User: The target is tyrosyl-tRNA synthetase from a mine drainage metagenome, possibly a single domain of it: MRGEGDINALSLQDMSIPAEGLRLPTLLTAAGLTSSNSEANRKLRERAVRIDGEVCEDAARVFLPGFEGLLQVGKRSFARVRLSAR

The starting antibody Fv, with each chain numbered sequentially, is: VH: EVQLVESGGGLVQPGGSLRLSCAASGFDSIFFIIHWVRQAPGKGLEWVARILLIIDKTRYADSVKGRFTISADTSKNTAYLQMNSLRAEDTAVYYCSRLDLRSETETDVWGQGTLVTVSS VL: DIQMTQSPSSLSASVGDRVTITCRASQDVLEELAWYQQKPGKAPKLLIYSVDNLQSGVPSRFSGSRSGTDFTLTISSLQPEDFATYYCQQRKKTPYTFGQGTKVEIK

This is the structural model for those sequences.
Amino acid sequence: MRGEGDINALSLQDMSIPAEGLRLPTLLTAAGLTSSNSEANRKLRERAVRIDGEVCEDAARVFLPGFEGLLQVGKRSFARVRLSAR
Amino acid sequence: EVQLVESGGGLVQPGGSLRLSCAASGFDSIFFIIHWVRQAPGKGLEWVARILLIIDKTRYADSVKGRFTISADTSKNTAYLQMNSLRAEDTAVYYCSRLDLRSETETDVWGQGTLVTVSS
Amino acid sequence: DIQMTQSPSSLSASVGDRVTITCRASQDVLEELAWYQQKPGKAPKLLIYSVDNLQSGVPSRFSGSRSGTDFTLTISSLQPEDFATYYCQQRKKTPYTFGQGTKVEIK
Repeated sequence: MRGEGDINALSLQDMSIPAEGLRLPTLLTAAGLTSSNSEANRKLRERAVRIDGEVCEDAARVFLPGFEGLLQVGKRSFARVRLSAR
Repeated sequence: EVQLVESGGGLVQPGGSLRLSCAASGFDSIFFIIHWVRQAPGKGLEWVARILLIIDKTRYADSVKGRFTISADTSKNTAYLQMNSLRAEDTAVYYCSRLDLRSETETDVWGQGTLVTVSS
Repeated sequence: DIQMTQSPSSLSASVGDRVTITCRASQDVLEELAWYQQKPGKAPKLLIYSVDNLQSGVPSRFSGSRSGTDFTLTISSLQPEDFATYYCQQRKKTPYTFGQGTKVEIK
């Protein structure tokens, strides 16, 4: 049930990633926000992707171990992630 | 209907401290971004700080970094701005505003502001 | 930081006039640009978000447009209640900078 006061219901996803990081489409797919990198790239071109509330269209952006943030695709798909080195 | 109410403004000497509050009504606050924006008398708007509530992640304008701390008590739907080491140039009306990340339309909601005067 | 340069600083116009206010970003802000109206003693009011989307309750005489890093707010037929100061704001990345404002005075 979602109601008032359920502001911390979004579970943190701890993700082990390569030391060189993940590009944004791969991160979105790995976080479960898109079903494929193709869908992720389409959502990026549509400017439907936000990182910490800010629009990002850069498919080449790399996310390194140590990143913790909020990923968003569209208005209803969110993932709270924390990236660590494999 | 969502309403924001700022409080805590007043007269304070340079070097002093003050804590502003921004109380909001509503729900689903985990998807809100709370901003503080200030306006010096007769001047334009200046963004000060924001907090992304779901992950408690903050960002600040360079002019206030290290002196101001934005925070929130999500169980009370209230955000705060702790202002330390106040300077004359911090004199302004301080507004809070709220953005809902989930809205299909922009839901930028603003309070009416609270005046902070820093004067010797 | 992204600088937002707004022009003119002020203007006077008659009821019924078409008014155009421009805002130039020093860097690409995509479509993360908002316009606000502020009346004396009041908080800013969002008029337009994402360049050209009217906020609910905003009259259709207001419109926005973009050409590259140049953004325009247009009031197609100025009304007495449109006397105010208008600000653009980029929301692409922090600090979320505002233009310096344009004061619109009714003749």

Model: Every structure and binding verdict here comes from computation, not experiment.

User: Is heavy R59N/S103Y harmful or helpful?

Model: Harmful, by prediction. Heavy R59 in CDR-H2 forms salt bridges with target D52 and E54, which the shorter, neutral asparagine gives up. In CDR-H3, heavy Y103 loses the serine's backbone hydrogen bond to target K75. The pose also shifts, and either edit could be responsible. The starting design remains the template.

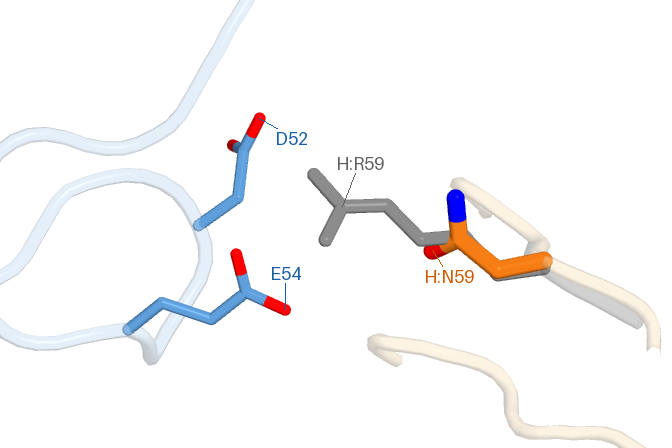
Heavy R59N beside target D52 and E54, with the old side chain gray, the new one orange and target residues blue. In every panel, a dashed line is a polar contact in that particular model; the text goes by what most predictions agree on, which may be fewer bonds.

User: Does heavy D28T/L99Q with light E31N hold the target more tightly?

Model: Yes, in the prediction, so this design becomes the template. Heavy 28 and 99 previously lack steady contacts; now T28 grazes target R2 and G3, and Q99 grazes target R50 and G53. Light 31 trades its salt bridge with target R47 for a hydrogen bond, while heavy E106 gains a salt bridge with target R50. No edit can claim the gain alone.

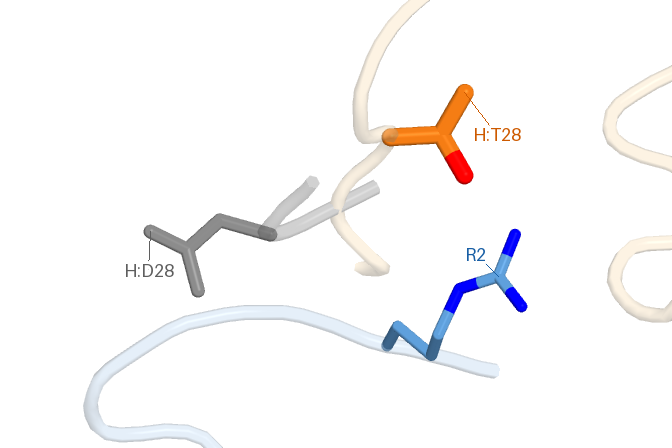
Heavy D28T near target R2, with the old binder laid onto the new pose.

User: Would you call heavy F31K/K57E beneficial, detrimental or neutral?

Model: Neutral, as modelled, so the template stays. Heavy K31 still rests against target F78 but leaves D6. Heavy K57 has a salt bridge with target D52 and a hydrogen bond to the E68 backbone; glutamate loses these and puts like charges together. The contacts do not explain why that is tolerated.

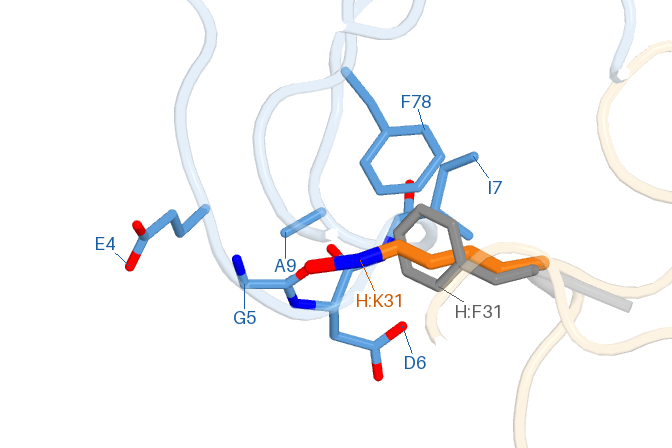
Heavy F31K with target D6, I7 and F78.

User: Does heavy F31W/I54Y with light N31Q compromise binding?

Model: Yes, predicted binding falls. Heavy W31 keeps target F78 but loses D6, as does neighboring heavy I30. Heavy Y54 still packs against target L10 and L70, adding hydrogen bonds to the A9 and L10 backbone. Light Q31 touches target R47 without the asparagine's hydrogen bond. The larger side chains may fit less well, though their effects cannot be separated.

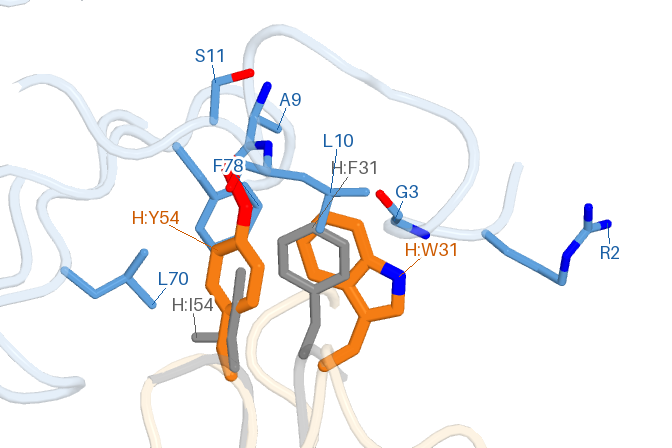
Heavy I54Y and F31W with target A9, L10, L70 and F78.

User: Should heavy R50D with light L30K/Y96R be avoided?

Model: Yes, predicted binding drops sharply. In the template, heavy R50 hydrogen-bonds to the backbone of target D52, light L30 lies against target E57, and light Y96 packs against and hydrogen-bonds to target E54. The new design cannot be placed reliably, so its contacts are unknown. An aspartate near target D52 is one plausible liability.

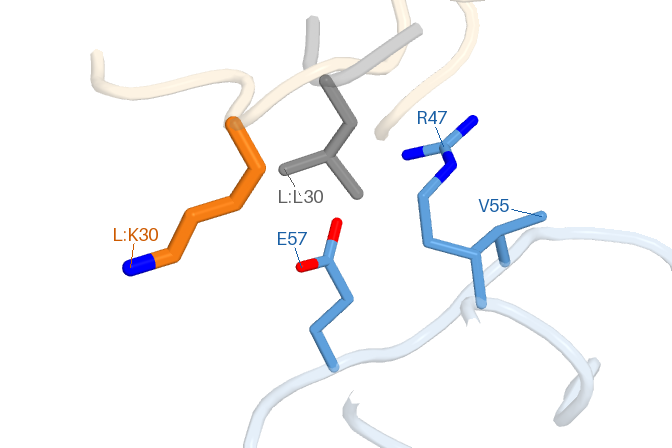
Light L30K with target R47, V55 and E57.

User: My colleague thinks heavy E104L with light N31W binds more poorly than the template. Is that true?

Model: No, computed binding is comparable, and the template stands. Heavy 104 keeps touching target K75 without its salt bridge, and light 31 swaps hydrogen bonding for packing against target R47. Target R50 loses its salt bridges with heavy E106 and light E32. New packing of heavy I30 and T74 against target I7 may compensate.

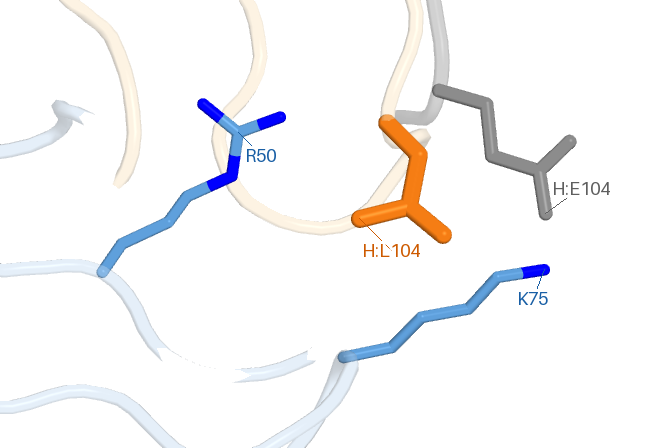
Heavy E104L with target R50 and K75.

User: Does heavy I33Q with light K92Y help or harm?

Model: It is predicted to harm. Heavy 33 loses its faint contact with target G53, while light 92 only skims target E54 and V55 either way. The cost may be indirect: heavy L52 leaves target L70, heavy R59 loses its salt bridge with target E54, and heavy E106 loses its own with target R50.

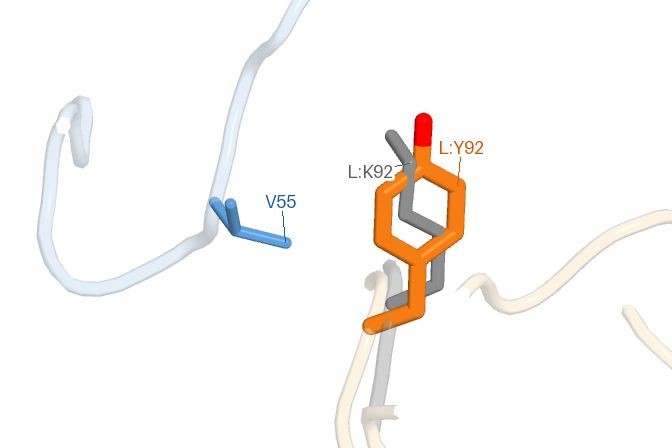
Light K92Y beside target V55.

User: Does heavy K57Y with light K92H/K93N tighten the grip?

Model: No, the modelled grip loosens greatly. Heavy Y57 packs against target D52 and E68 and keeps the backbone hydrogen bond, but forfeits the salt bridge. Light H92 remains marginal, light N93 gains a hydrogen bond to target E54, and light E32 loses its salt bridge with target R50. Removing so much positive charge near an acidic patch may hurt, although the earlier tolerance of heavy K57E argues against blaming that charge alone.

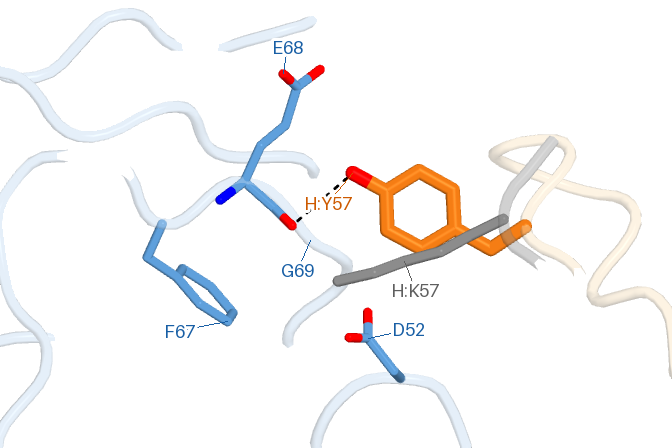
Heavy K57Y with target D52, E68 and G69.

User: Which label suits light K93R: beneficial, detrimental or neutral?

Model: Neutral, by prediction, so it is not kept. Either side chain in this CDR-L3 position is positive and only brushes target E54. Light L30 and K92 gain contacts with target V55, without evident benefit.

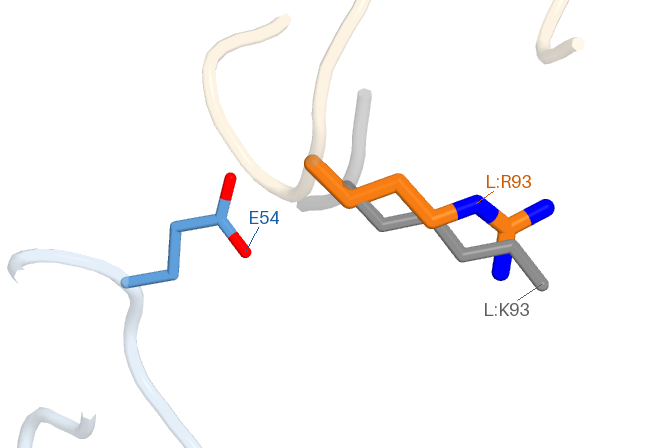
Light K93R near target E54.

User: Does heavy S29Y/I30L with light N31G compromise binding?

Model: No, it is predicted to match the template, which stays. Heavy 29 exchanges a backbone hydrogen bond with target R2 for packing against E4, and heavy 30 lets go of target M1 and D6. Light G31 hardly reaches target R47. These contacts with the target's N-terminus and R47 therefore look dispensable.

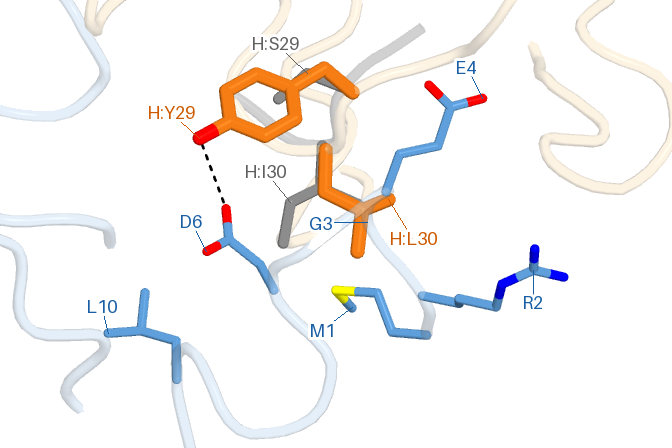
Heavy I30L and S29Y with target M1, R2, E4 and D6.

User: Should I steer clear of heavy I54V?

Model: No, it boosts predicted binding and joins the template. Valine, a methylene smaller, preserves this CDR-H2 position's hydrophobic packing against target L10 and L70. Heavy I30 gains target I7, and light L30 gains target V55. The smaller side chain may let the loops settle better, consistent with the poorer design containing tyrosine here.

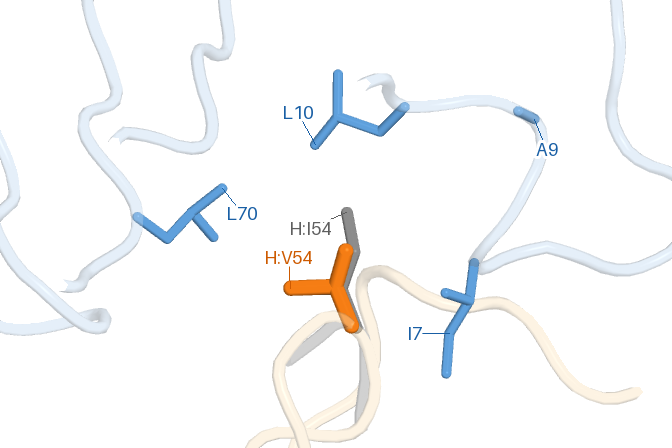
Heavy I54V with target L10 and L70.

User: Is my colleague right that heavy I55V with light Y96H binds more poorly?

Model: Yes, according to the prediction. Heavy V55 retains target G69 and R80 and adds L70. Light H96, however, loses the tyrosine's packing and hydrogen bond with target E54, and heavy R59 loses its salt bridges with target D52 and E54. Weaker engagement of that acidic loop is the likely cause, though neither edit is isolated.

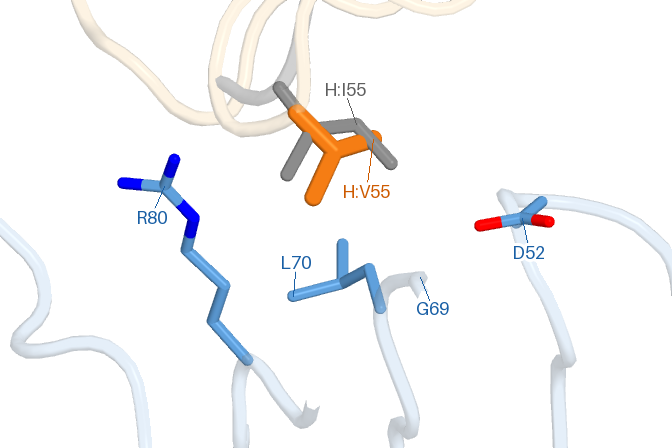
Heavy I55V with target D52, G69, L70 and R80.

User: Is heavy S29G/I30L/L101P helpful or harmful?

Model: Harmful, as computed. Heavy 29 loses a faint contact with target D6, while heavy L30 keeps target D6 and I7 and adds G5. Heavy P101 retains the backbone hydrogen bond to target Q72 but loses the leucine's packing against G53 and F78; heavy E104 also leaves target K75. Since I30L appeared in a neutral design, the lost CDR-H3 packing is a likelier suspect.

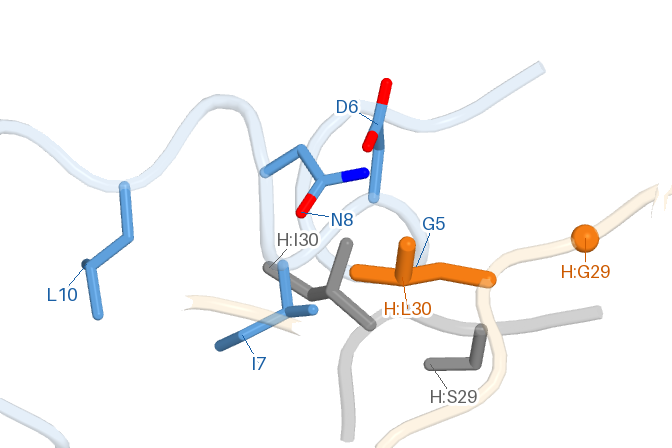
Heavy I30L and S29G with target G5, D6 and I7.

User: Does heavy I55D/E104G hold on more tightly?

Model: Yes, the predicted hold improves, making this the template. Heavy D55 gives up packing against target G69 and R80 and sits near the like-charged D52, while heavy G104 leaves target K75. These local changes do not explain the gain. Heavy I30 does trade target D6 for N8 and A9, which may contribute.

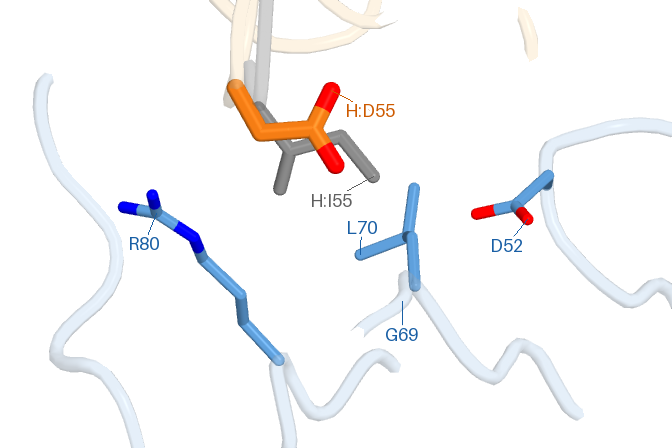
Heavy I55D with target D52, G69, L70 and R80.

User: How would you label heavy R59G: beneficial, detrimental or neutral?

Model: Detrimental, in the model. Glycine removes the salt bridges with target D52 and E54. Heavy R50 picks up E54, but heavy I30, L52 and L101 lose packing against target N8, L70 and G53, respectively. This lone edit, in agreement with the R59N design, suggests that the arginine anchors the acidic loop.

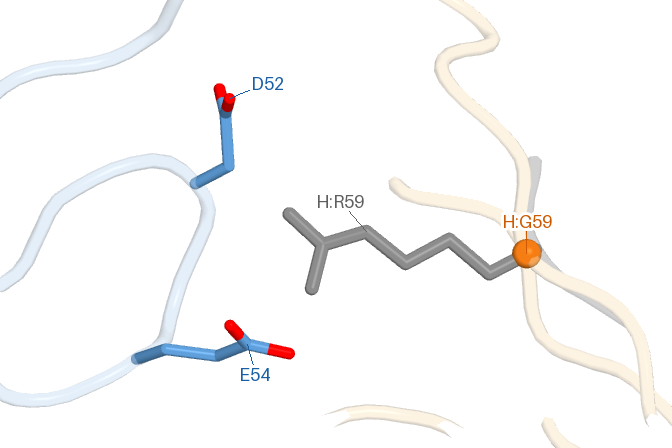
Heavy R59G with target D52 and E54.

User: Does heavy D55Q/R102Y compromise binding?

Model: Yes, severely, by prediction. Heavy Q55 removes the like-charge pairing with target D52, packs against G69 and R80, and hydrogen-bonds to R80. Heavy Y102 keeps the arginine's contact with target F78 and adds R76. These apparently favorable contacts leave the drop unexplained, and either edit could cause it.

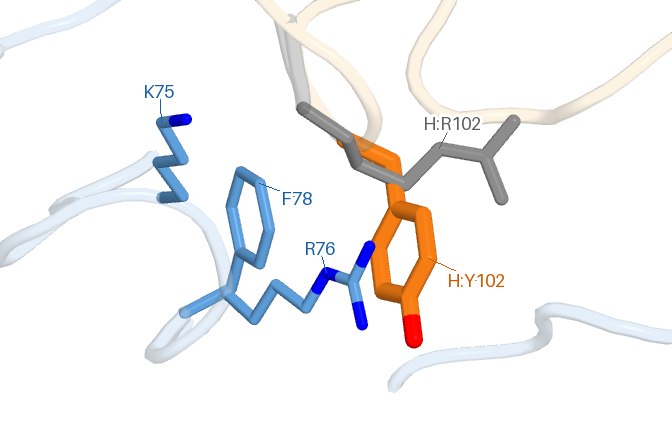
Heavy R102Y with target K75, R76 and F78.

User: Which design is best overall?

Model: The template carrying heavy D28T/I54V/I55D/L99Q/E104G and light E31N. It has a confidently modelled interface and is predicted to bind far better than the start: VH: EVQLVESGGGLVQPGGSLRLSCAASGFTSIFFIIHWVRQAPGKGLEWVARILLVDDKTRYADSVKGRFTISADTSKNTAYLQMNSLRAEDTAVYYCSRQDLRSGTETDVWGQGTLVTVSS VL: DIQMTQSPSSLSASVGDRVTITCRASQDVLNELAWYQQKPGKAPKLLIYSVDNLQSGVPSRFSGSRSGTDFTLTISSLQPEDFATYYCQQRKKTPYTFGQGTKVEIK

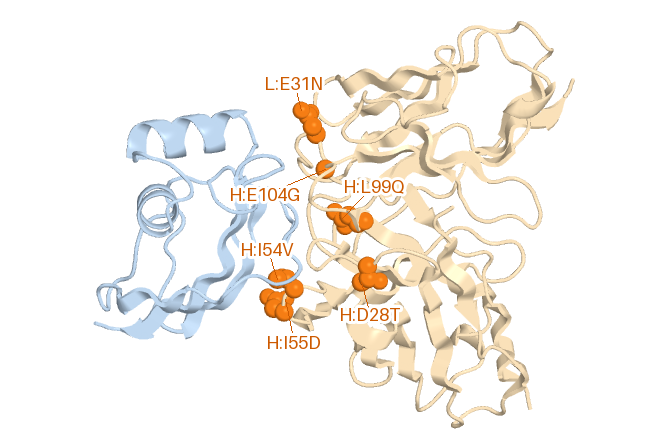
The final complex, with the target pale blue, the binder pale orange and side chains that differ from the start as orange spheres.

User: What does this target want from a binder?

Model: The predictions favor positive and hydrogen-bonding side chains facing target D52 and E54. Arginine at heavy 59 has the clearest support; heavy R50 and light Y96 also engage that loop, but were changed only alongside other edits.

They also favor hydrophobic packing: a compact valine at heavy 54 against target L10 and L70, heavy L52 against L70, heavy I30 along target I7 to L10, and heavy F31 and L101 against target F78. Light 31 and heavy 104 appear permissive.

They disfavor removing heavy R59 and, less certainly, bulk at heavy 54, proline at heavy 101 or replacing light Y96. Heavy D55 and R102 are best left together, since added contacts alone do not ensure better predicted binding.